# Designing an antibody Fv against Hsp20

The target is the heat shock protein Hsp20 from Nitrososphaerota.

Target sequence: MTKDQKPQFKAREAEAKNWVYDLIKGDNQFVFVAEVPGPDDKIMVRLIDGILYVRGSGGFSKEVIIEGSNEMQISDFKYRNGVLTLKIN

Starting design, with each chain numbered sequentially: VH: QVQLVESGGGVVQPGRSLRLSCAASGFTISDYDMHWVRQAPGKGLEWVAIIFRFSDKKYYADSVKGRFTISRDNSKNTLHLQMNSLRAEDTAIYYCARGMPFTRSYYEMLAIEVWGQGTTVTVSS VL: QSVLTQPPSVSEAPRQRVTISCSGSSSYIGRQGVNWYQQFPGKAPKLLIYYNDKRASGVSDRFSGSKSGTSASLAISGLQSEDEAYYYCAAWGPKGISWVFGGGTKLTVL

Here is the predicted structure of the unmutated complex.
């Protein structure tokens, strides 16, 4: 059972069209920046085997493959003005 | 009250299969990471398997990979461990366990918080 | 085959303080929170400390945790006979997919 059991075609298409993120690669680290619907206590993030899972309010749910992050962890979380910033190292 | 109750343990011969179940009450099982952890007689704790809340991804200890399968039935609020090709070294108490709830700390605070009382599996000739 | 090393046993007199060490590589301890579990014989483990130094709900402030470099410690002050148990450290593995437990430490209160 998947938690996003809506028409997969439409959900994935909406993700591609309407969501922009920035991934800044550093030496042995990444910074992930994206707009995510809040408030911050409705935001959940998880990095599992190189895949970043991001959930926000209103059923917001996204997955991002971060190559090179398989043995890293989320080390910092900031949310301000609708923008999520994560440090991954 | 939050509670986990394991069942399905028993005595089986090597090479046989056994299926463990874990009934969860007081919370919705799909909202949490769920684990199996085992403890051989007189030995320490050994993590066995996880099923993640977000993606139904499953990961296993190397000692059981390919033989054991973790699963959950959200409609019955139960966790399962299918154990195939059992070996003597699989003899242990098997605990069903739940991760901590997600909190405002949105990173790796994933401690295993709630434990069942365990069910005993003995693999013996 | 634990990558987290704990002494097999420690002992100390009542009302004294004891520490239990947990050491491992930086990929387990240096970058992650370390958890501590208490287990009485015949009982399930109980979470005491998570993320190095945070006490679980209902845990006495006689229990405290710390981490320095690639070593973590559980400290128990004001030792009581009911503290006699096994104590396990645990860390989240470097791939972010599994827990690893230390071999456990038997605490005896003399």
């Amino acid at each position: 059972m998947t938690k996003d059991q809506k028409p997969q075609f439409k959900a994935r298409e909406a993700e591609a069209k309407n969501w922009v993120y920035d991934l800044i690669k550093g030496d042995n680290q990444f910074v992930f920046v994206a707009e995510v619907p809040g408030p911050d206590d409705k935001i959940m993030v998880r990095l599992i085997d190189g895949i970043l899972y991001v959930r926000g309010s209103g059923g917001f749910s996204k997955e991002v493959i971060i190559e090179g992050s398989n043995e890293m962890q989320i080390s910092d979380f900031k949310y301000r003005n609708g923008v999520l910033t994560l440090k991954i190292n | 009250q939050v509670q986990l109750v394991e069942s399905g343990g028993g005595v089986v011969q090597p090479g046989r299969s056994l299926r463990l179940s874990c009934a969860a009450s007081g919370f919705t099982i799909s909202d949490y990471d769920m684990h199996w952890v085992r403890q051989a007689p007189g030995k320490g704790l050994e993590w066995v398997a996880i099923i993640f809340r977000f993606s139904d991804k499953k990961y296993y200890a190397d000692s059981v990979k390919g033989r054991f399968t973790i699963s959950r039935d959200n409609s019955k609020n139960t966790l399962h461990l299918q154990m195939n090709s059992l070996r003597a070294e699989d003899t242990a108490i098997y605990y069903c366990a739940r991760g901590m709830p997600f909190t405002r700390s949105y990173y790796e605070m994933l401690a295993i918080e709630v434990w069942g009382q365990g069910t005993t599996v003995t693999v013996s000739s | 085959q634990s990558v987290l090393t704990q002494p097999p046993s420690v002992s100390e007199a009542p009302r004294q303080r004891v520490t239990i060490s947990c050491s491992g590589s930086s990929s387990y301890i240096g970058r992650q929170g370390v958890n501590w579990y208490q287990q009485f014989p015949g009982k399930a483990p109980k979470l005491l400390i998570y993320y190095n130094d945070k006490r679980a709900s209902g845990v006495s402030d006689r229990f405290s945790g710390s981490k320095s470099g690639t070593s973590a410690s559980l400290a128990i002050s004001g030792l009581q006979s009911e503290d006699e148990a096994y104590y396990y450290c645990a860390a989240w593995g470097p791939k972010g997919i599994s827990w690893v437990f230390g071999g456990g430490t038997k605490l005896t209160v003399l």

Every structure and outcome here is computed rather than measured, so each is plausible but unverified.

## Trial 1: E to R at heavy position 108

Heavy E108, in CDR-H3, rests against target Q73. True or false: would R here outperform the starting design, our first incumbent?

False, the two are predicted to tie, and the incumbent stays. The pose shifts, and heavy R108 only grazes target R46. Since reversing the charge matters so little, this position probably contributes little electrostatically.

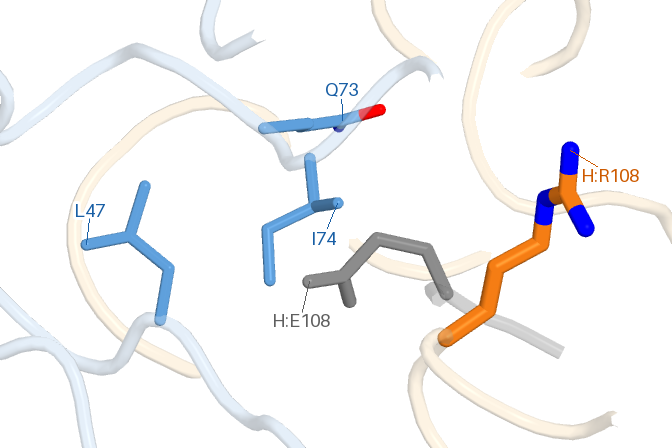
E to R at heavy position 108, with the old side chain gray, the new one orange, and target L47, Q73 and I74 blue. The close-ups each come from a single predicted structure, whose polar contacts are dashed; a bond that most other predictions lack is treated as absent in the text.

## Trial 2: F to E at heavy position 54, K to R at heavy position 57

In CDR-H2, heavy F54 lies against target M44, R46, Y53 and R55, and heavy K57 touches target Y53. Is it correct to say that this pair of mutations beats the incumbent?

No, predicted performance is on par, and neither is kept. In a shifted pose, heavy E54 forms a salt bridge with target R46, and heavy R57 hydrogen-bonds to target Y53. These polar bonds may just offset the lost aromatic packing.

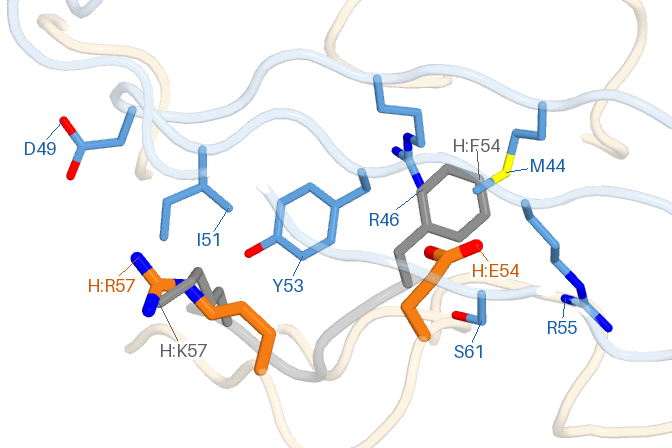
F to E at heavy position 54 and K to R at heavy position 57, with target M44, R46, Y53 and R55.

## Trial 3: D to Y at heavy position 33, L to M at heavy position 110

Heavy D33, in CDR-H1, forms a salt bridge with target R46, which heavy L110 in CDR-H3 only brushes. What verdict describes the predicted effect on binding?

Decline. Both mutations are dropped, and the variant cannot be placed reliably on the target. Losing the charge partner of target R46 is a plausible cause, though the two changes cannot be separated.

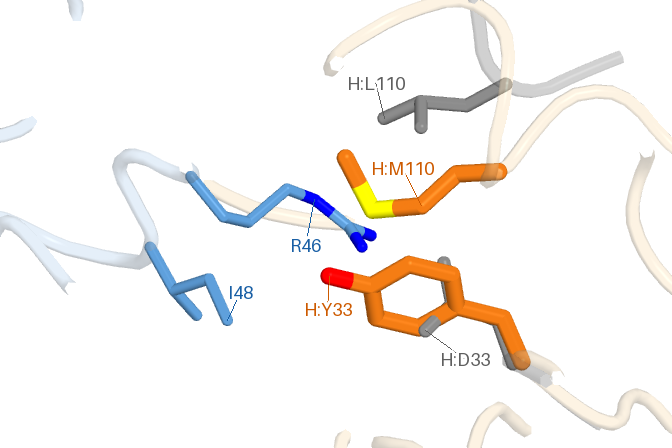
D to Y at heavy position 33 and L to M at heavy position 110, laid onto the earlier pose beside target R46 and I48.

## Trial 4: I to K at heavy position 50, F to L at heavy position 54

Heavy I50, in CDR-H2, has no lasting target contact, while heavy F54 covers target M44, R46, Y53 and R55. Would this variant be a stronger or a weaker candidate?

Weaker, by prediction, so the incumbent stands. No dependable pose emerges to explain why. A charge at heavy position 50 might disturb the antibody's own packing, or L might fill less of the site that F occupies.

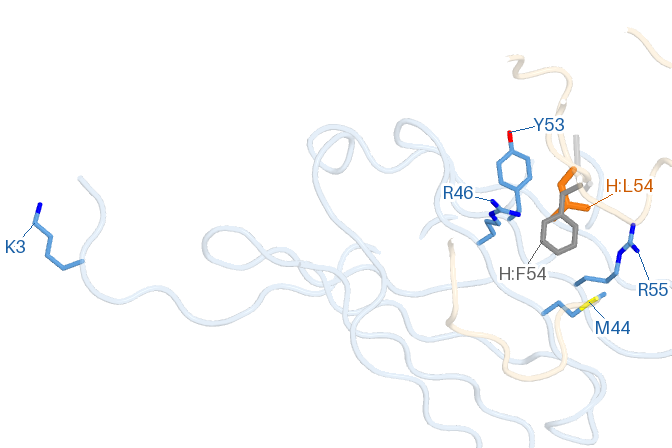
F to L at heavy position 54, with target M44, R46, Y53 and R55.

## Trial 5: F to Y at heavy position 102

Heavy F102, in CDR-H3, sits against target M44 and R46. Does adding a hydroxyl affect binding?

It is not predicted to, and F stays. Heavy Y102 touches target M44 and hydrogen-bonds to the backbone of target V45, but the pose shifts and heavy Y106 leaves target F77. The gains and losses may cancel.

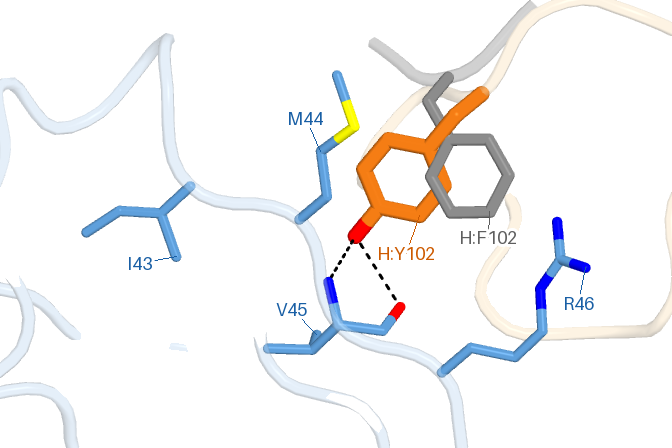
F to Y at heavy position 102, with target I43, M44, V45 and R46.

## Trial 6: I to L at heavy position 50, F to Y at heavy position 52

In CDR-H2, heavy I50 makes no consistent contact, whereas heavy F52 presses on target R46 and I48. True or false: would these mutations outperform the incumbent?

False, they are predicted to underperform and are discarded. The pose is too uncertain for contacts to explain the loss or single out either mutation. Even conservative substitutions can be costly.

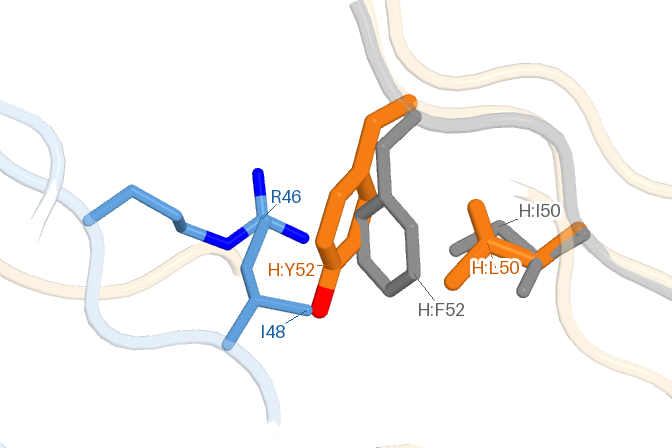
I to L at heavy position 50 and F to Y at heavy position 52, laid onto the earlier pose beside target R46 and I48.

## Trial 7: R to L at heavy position 53, F to E at heavy position 54

Heavy R53 touches target M44, and its neighbour F54 touches target M44, R46, Y53 and R55. Is it correct to say that this variant surpasses the incumbent?

Yes, it is predicted to bind better, and it becomes the incumbent. The pose shifts: heavy E54 forms a salt bridge with target R46 and leans on target Y53, while heavy L53 skims target R46 and R55. Removing a positive charge and adding a negative one probably suits these two arginines.

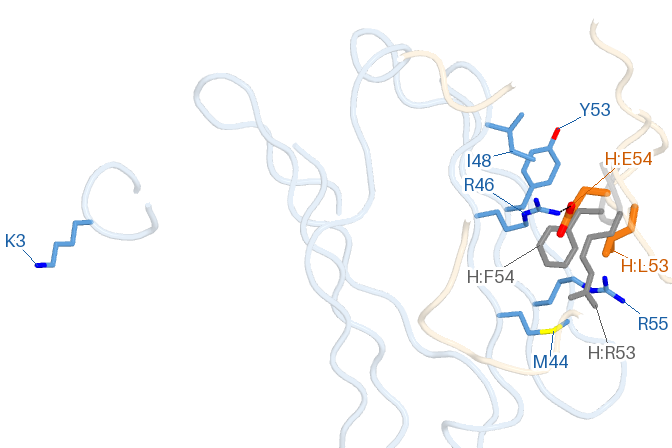
R to L at heavy position 53 and F to E at heavy position 54, with target M44, R46, Y53 and R55.

## Trial 8: K to R at heavy position 57

Heavy K57 now makes only glancing contact with target I51 and Y53. Would R make a stronger or a weaker candidate?

Stronger, the prediction says, and it is kept. Heavy R57 forms a salt bridge with target D49, probably helped by its longer reach. This design differs from the trial 2 variant only in having heavy L53, which suggests that replacing heavy R53 matters too.

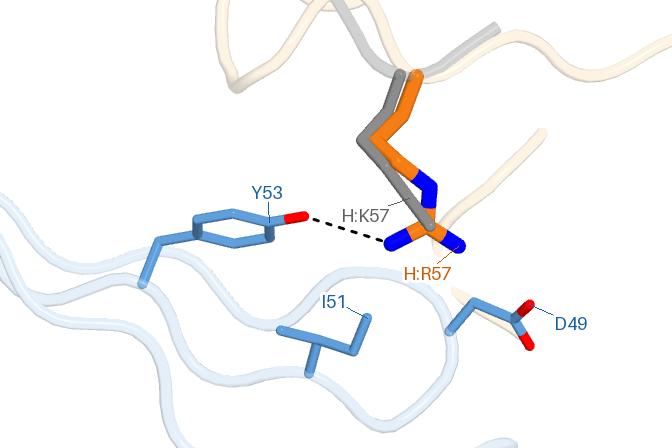
K to R at heavy position 57, with target D49, I51 and Y53.

## Trial 9: K to F at light position 95

Light K95, in CDR-L3, lies against target E71. Which verdict sums up the expected consequence for binding?

Decline, and a large one, so K stays. The variant has no trustworthy pose. A hydrophobic ring is probably a poor substitute for a flexible, positive side chain beside an acidic loop residue.

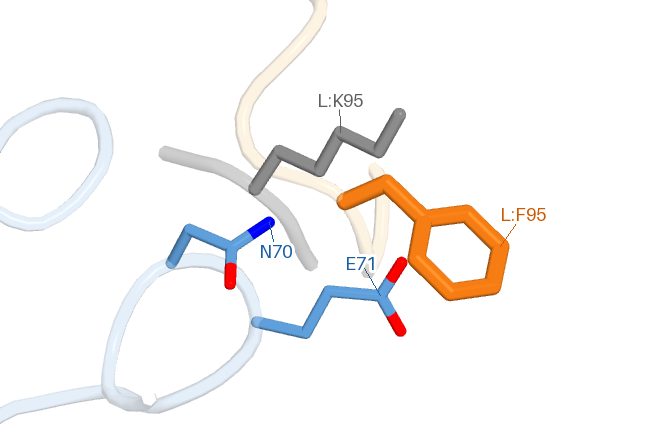
K to F at light position 95, laid onto the earlier pose beside target N70 and E71.

## Trial 10: Y to P at heavy position 107

Heavy Y107, in CDR-H3, nestles against target V45, I74 and F77. Does P here affect binding?

It seems to: predicted binding improves, and P is carried forward. Heavy P107 has no lasting contact itself, but the pose shifts and heavy Y106 settles onto target I74, S75 and F77. Proline restricts the backbone, so it may help by shaping the loop.

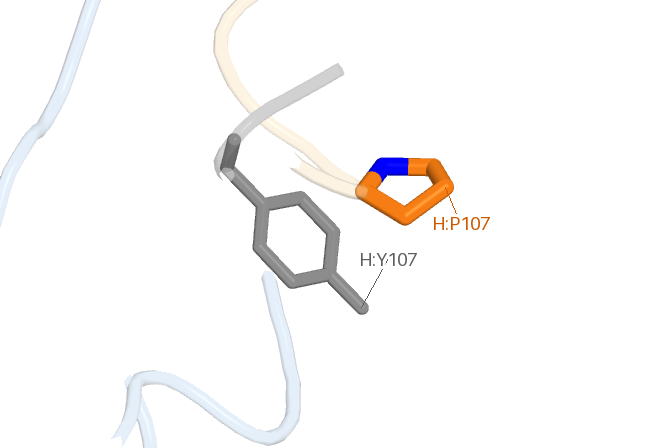
Y to P at heavy position 107, with the old binder laid onto the new pose and no target residue near enough to draw.

## Trial 11: F to M at heavy position 102

Heavy F102 still contacts target M44 and R46. True or false: would M outperform the incumbent?

False, it is predicted to underperform, and F remains. Heavy M102 touches the same residues, while light Q32 loses a hydrogen bond to target Q73. The local contacts do not explain the decline in this design.

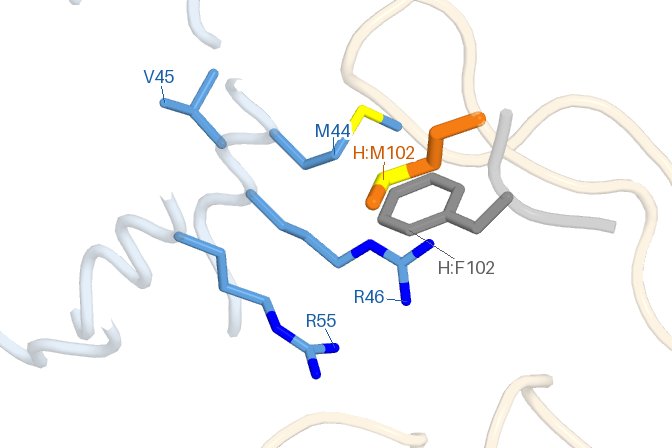
F to M at heavy position 102, with target M44, V45, R46 and R55.

## Trial 12: G to D at light position 96, I to F at light position 97

In CDR-L3, light G96 just reaches target I48, and light I97 rests on target D49. Is it correct to say that this pair improves on the incumbent?

No, it is predicted to do far worse and is dropped. Without a reliable pose, the cause is uncertain. The new acid could repel target D49, losing glycine could strain the loop, or the ring could crowd the site.

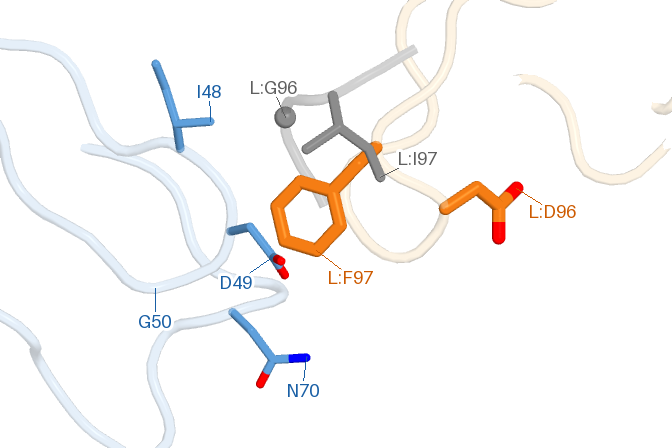
G to D at light position 96 and I to F at light position 97, laid onto the earlier pose beside target I48, D49, G50 and N70.

## Trial 13: F to I at heavy position 52, G to D at light position 93

Heavy F52 lies on target R46 and I48, while light G93 in CDR-L3 has no regular partner on the target. What is the modelled effect on binding?

Improvement. Both mutations join the incumbent. Heavy I52 fits against target I48 and Y53, and light D93 makes no persistent contact. Heavy R57 gains a salt bridge with target E63, and heavy E108 a backbone hydrogen bond to target R46, although heavy Y106 loses its packing. The smaller residue may let CDR-H2 settle better, but neither mutation can be credited alone.

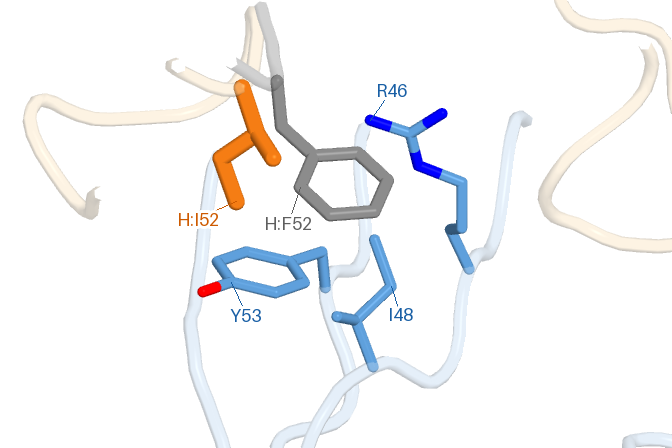
F to I at heavy position 52, with target R46, I48 and Y53.

## Trial 14: E to Q at heavy position 54

Heavy E54 pairs its charge with target R46 and touches target Y53. Would Q make a stronger or a weaker candidate?

Weaker, as modelled, so E stays. The pose shifts, and heavy Q54 instead touches target R55 and makes a backbone hydrogen bond to target S61. Since Q is close to E in size but neutral, the lost salt bridge is the likely cause.

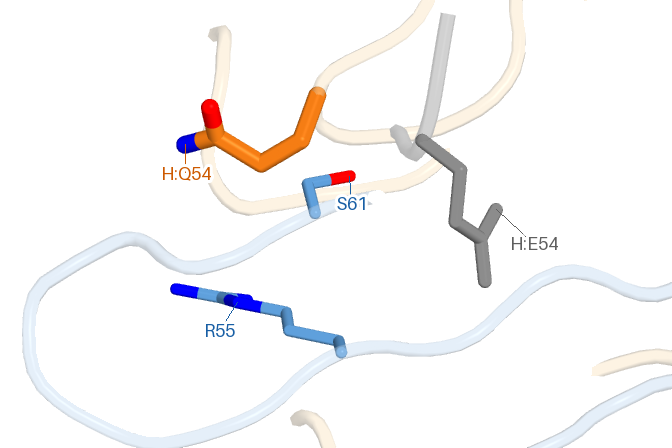
E to Q at heavy position 54, with the old binder laid onto the new pose beside target R55 and S61.

## Trial 15: K to R at light position 95

Light K95 now forms a salt bridge with target E71. Does switching to R affect binding?

It does not appear to in the prediction, and K remains. Light R95 keeps the same bridge. Taken with trial 9, this suggests that positive charge matters more here than which residue supplies it.

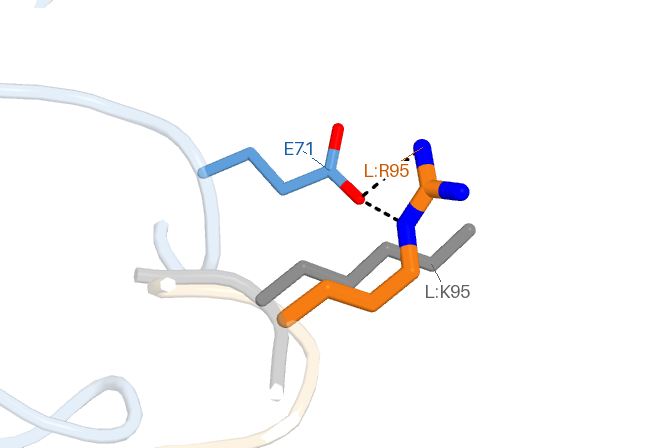
K to R at light position 95, with target E71.

## Trial 16: Q to L at light position 32

Light Q32, in CDR-L1, only brushes target Q73. True or false: would L outperform the incumbent?

False, a tie is predicted, and Q stays. Light L32 meets target Q73 just as faintly, so the position is probably too peripheral for this change to matter.

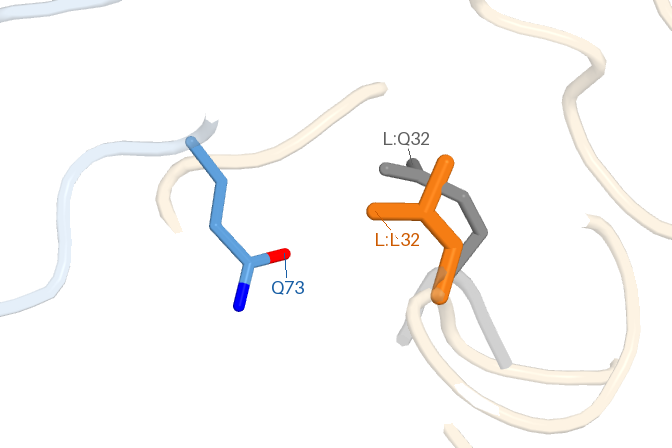
Q to L at light position 32, with target Q73.

## Trial 17: F to Y at heavy position 102, R to Y at heavy position 104

Heavy F102 contacts target M44 and R46. Heavy R104 forms a salt bridge with target D40, hydrogen-bonds to the target backbone at D40 and I43, and touches target F77. Is it correct to say that two tyrosines beat the incumbent?

No, they are predicted to underperform, and neither is kept. Heavy Y102 hydrogen-bonds to the target backbone at I43 and M44, while heavy Y104 merely rests on target D41. Heavy Y102 is neutral in trial 5, so suspicion falls on losing heavy R104, though that comparison involves a different incumbent.

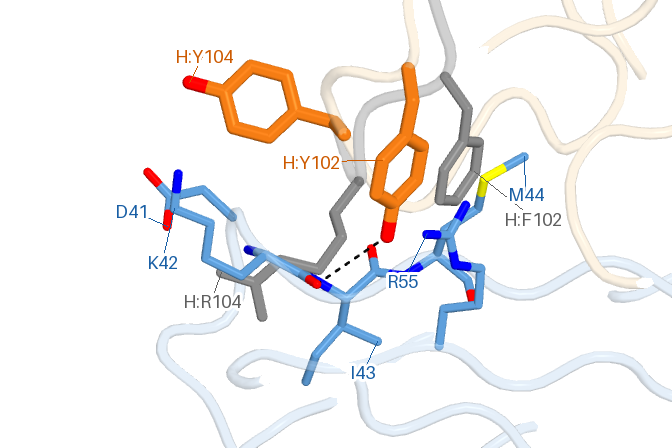
F to Y at heavy position 102 and R to Y at heavy position 104, with the old binder laid onto the new pose beside target D41, I43 and M44.

## Trial 18: F to M at heavy position 102

Heavy F102 touches target M44 and R46, as in trial 11, but the incumbent now carries heavy I52 and light D93. What verdict describes the predicted effect of M on binding?

Improvement, and M is kept. Heavy M102 lies along target M44, V45 and R46, and heavy Y106 returns to target I74 and F77, although heavy R104 and E108 lose backbone hydrogen bonds. The flexible side chain apparently pays off only in the setting created by the trial 13 pair.

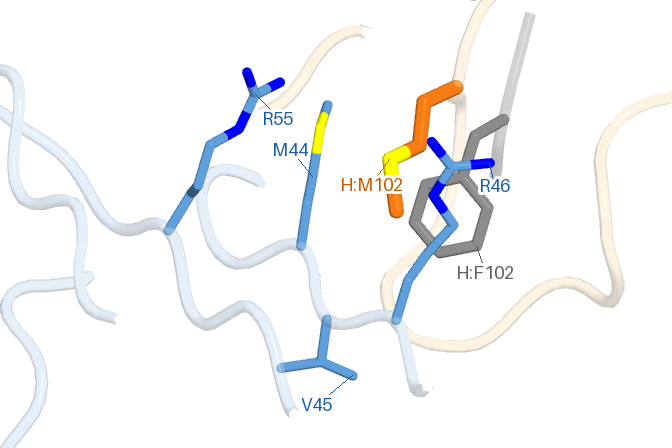
F to M at heavy position 102, with target M44, V45, R46 and R55.

## The resulting design

The best design is the trial 18 variant, predicted to bind far better than the start, with a confidently modelled interface. It carries heavy I52, L53, E54, R57, M102 and P107, plus light D93.

Its sequence: VH: QVQLVESGGGVVQPGRSLRLSCAASGFTISDYDMHWVRQAPGKGLEWVAIIILESDRKYYADSVKGRFTISRDNSKNTLHLQMNSLRAEDTAIYYCARGMPMTRSYPEMLAIEVWGQGTTVTVSS VL: QSVLTQPPSVSEAPRQRVTISCSGSSSYIGRQGVNWYQQFPGKAPKLLIYYNDKRASGVSDRFSGSKSGTSASLAISGLQSEDEAYYYCAAWDPKGISWVFGGGTKLTVL

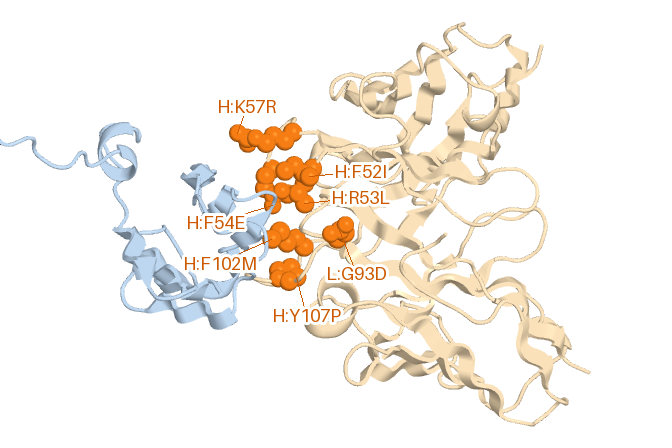
The whole final complex, with the target pale blue, the binder pale orange, and side chains that differ from the start as orange spheres.

## What this target wants from a binder

The predictions favor matched charges. Acids at heavy positions 33 and 54 pair with target R46, and neutral L suits heavy position 53 better than R. Positive side chains meet the target's acids: heavy R57 pairs with target E63, heavy R104 with target D40, and K or R at light position 95 with target E71.

Between these charges, they favor hydrophobic packing: heavy I52 on target I48 and Y53, heavy M109 on target I48, and heavy Y106 on target I74 and F77, perhaps positioned by heavy P107. Heavy M102 suits the strand from target M44 to R46, though it wins only with heavy I52 and light D93 present. Heavy Y59 and light I97 hold target D49, and light R31 reaches target Q73 and N89.

The predictions argue against neutralizing heavy E54 or putting F at light position 95. Paired mutations also suggest caution about replacing heavy D33 or R104, altering heavy I50, or adding acid and bulk at light positions 96 and 97.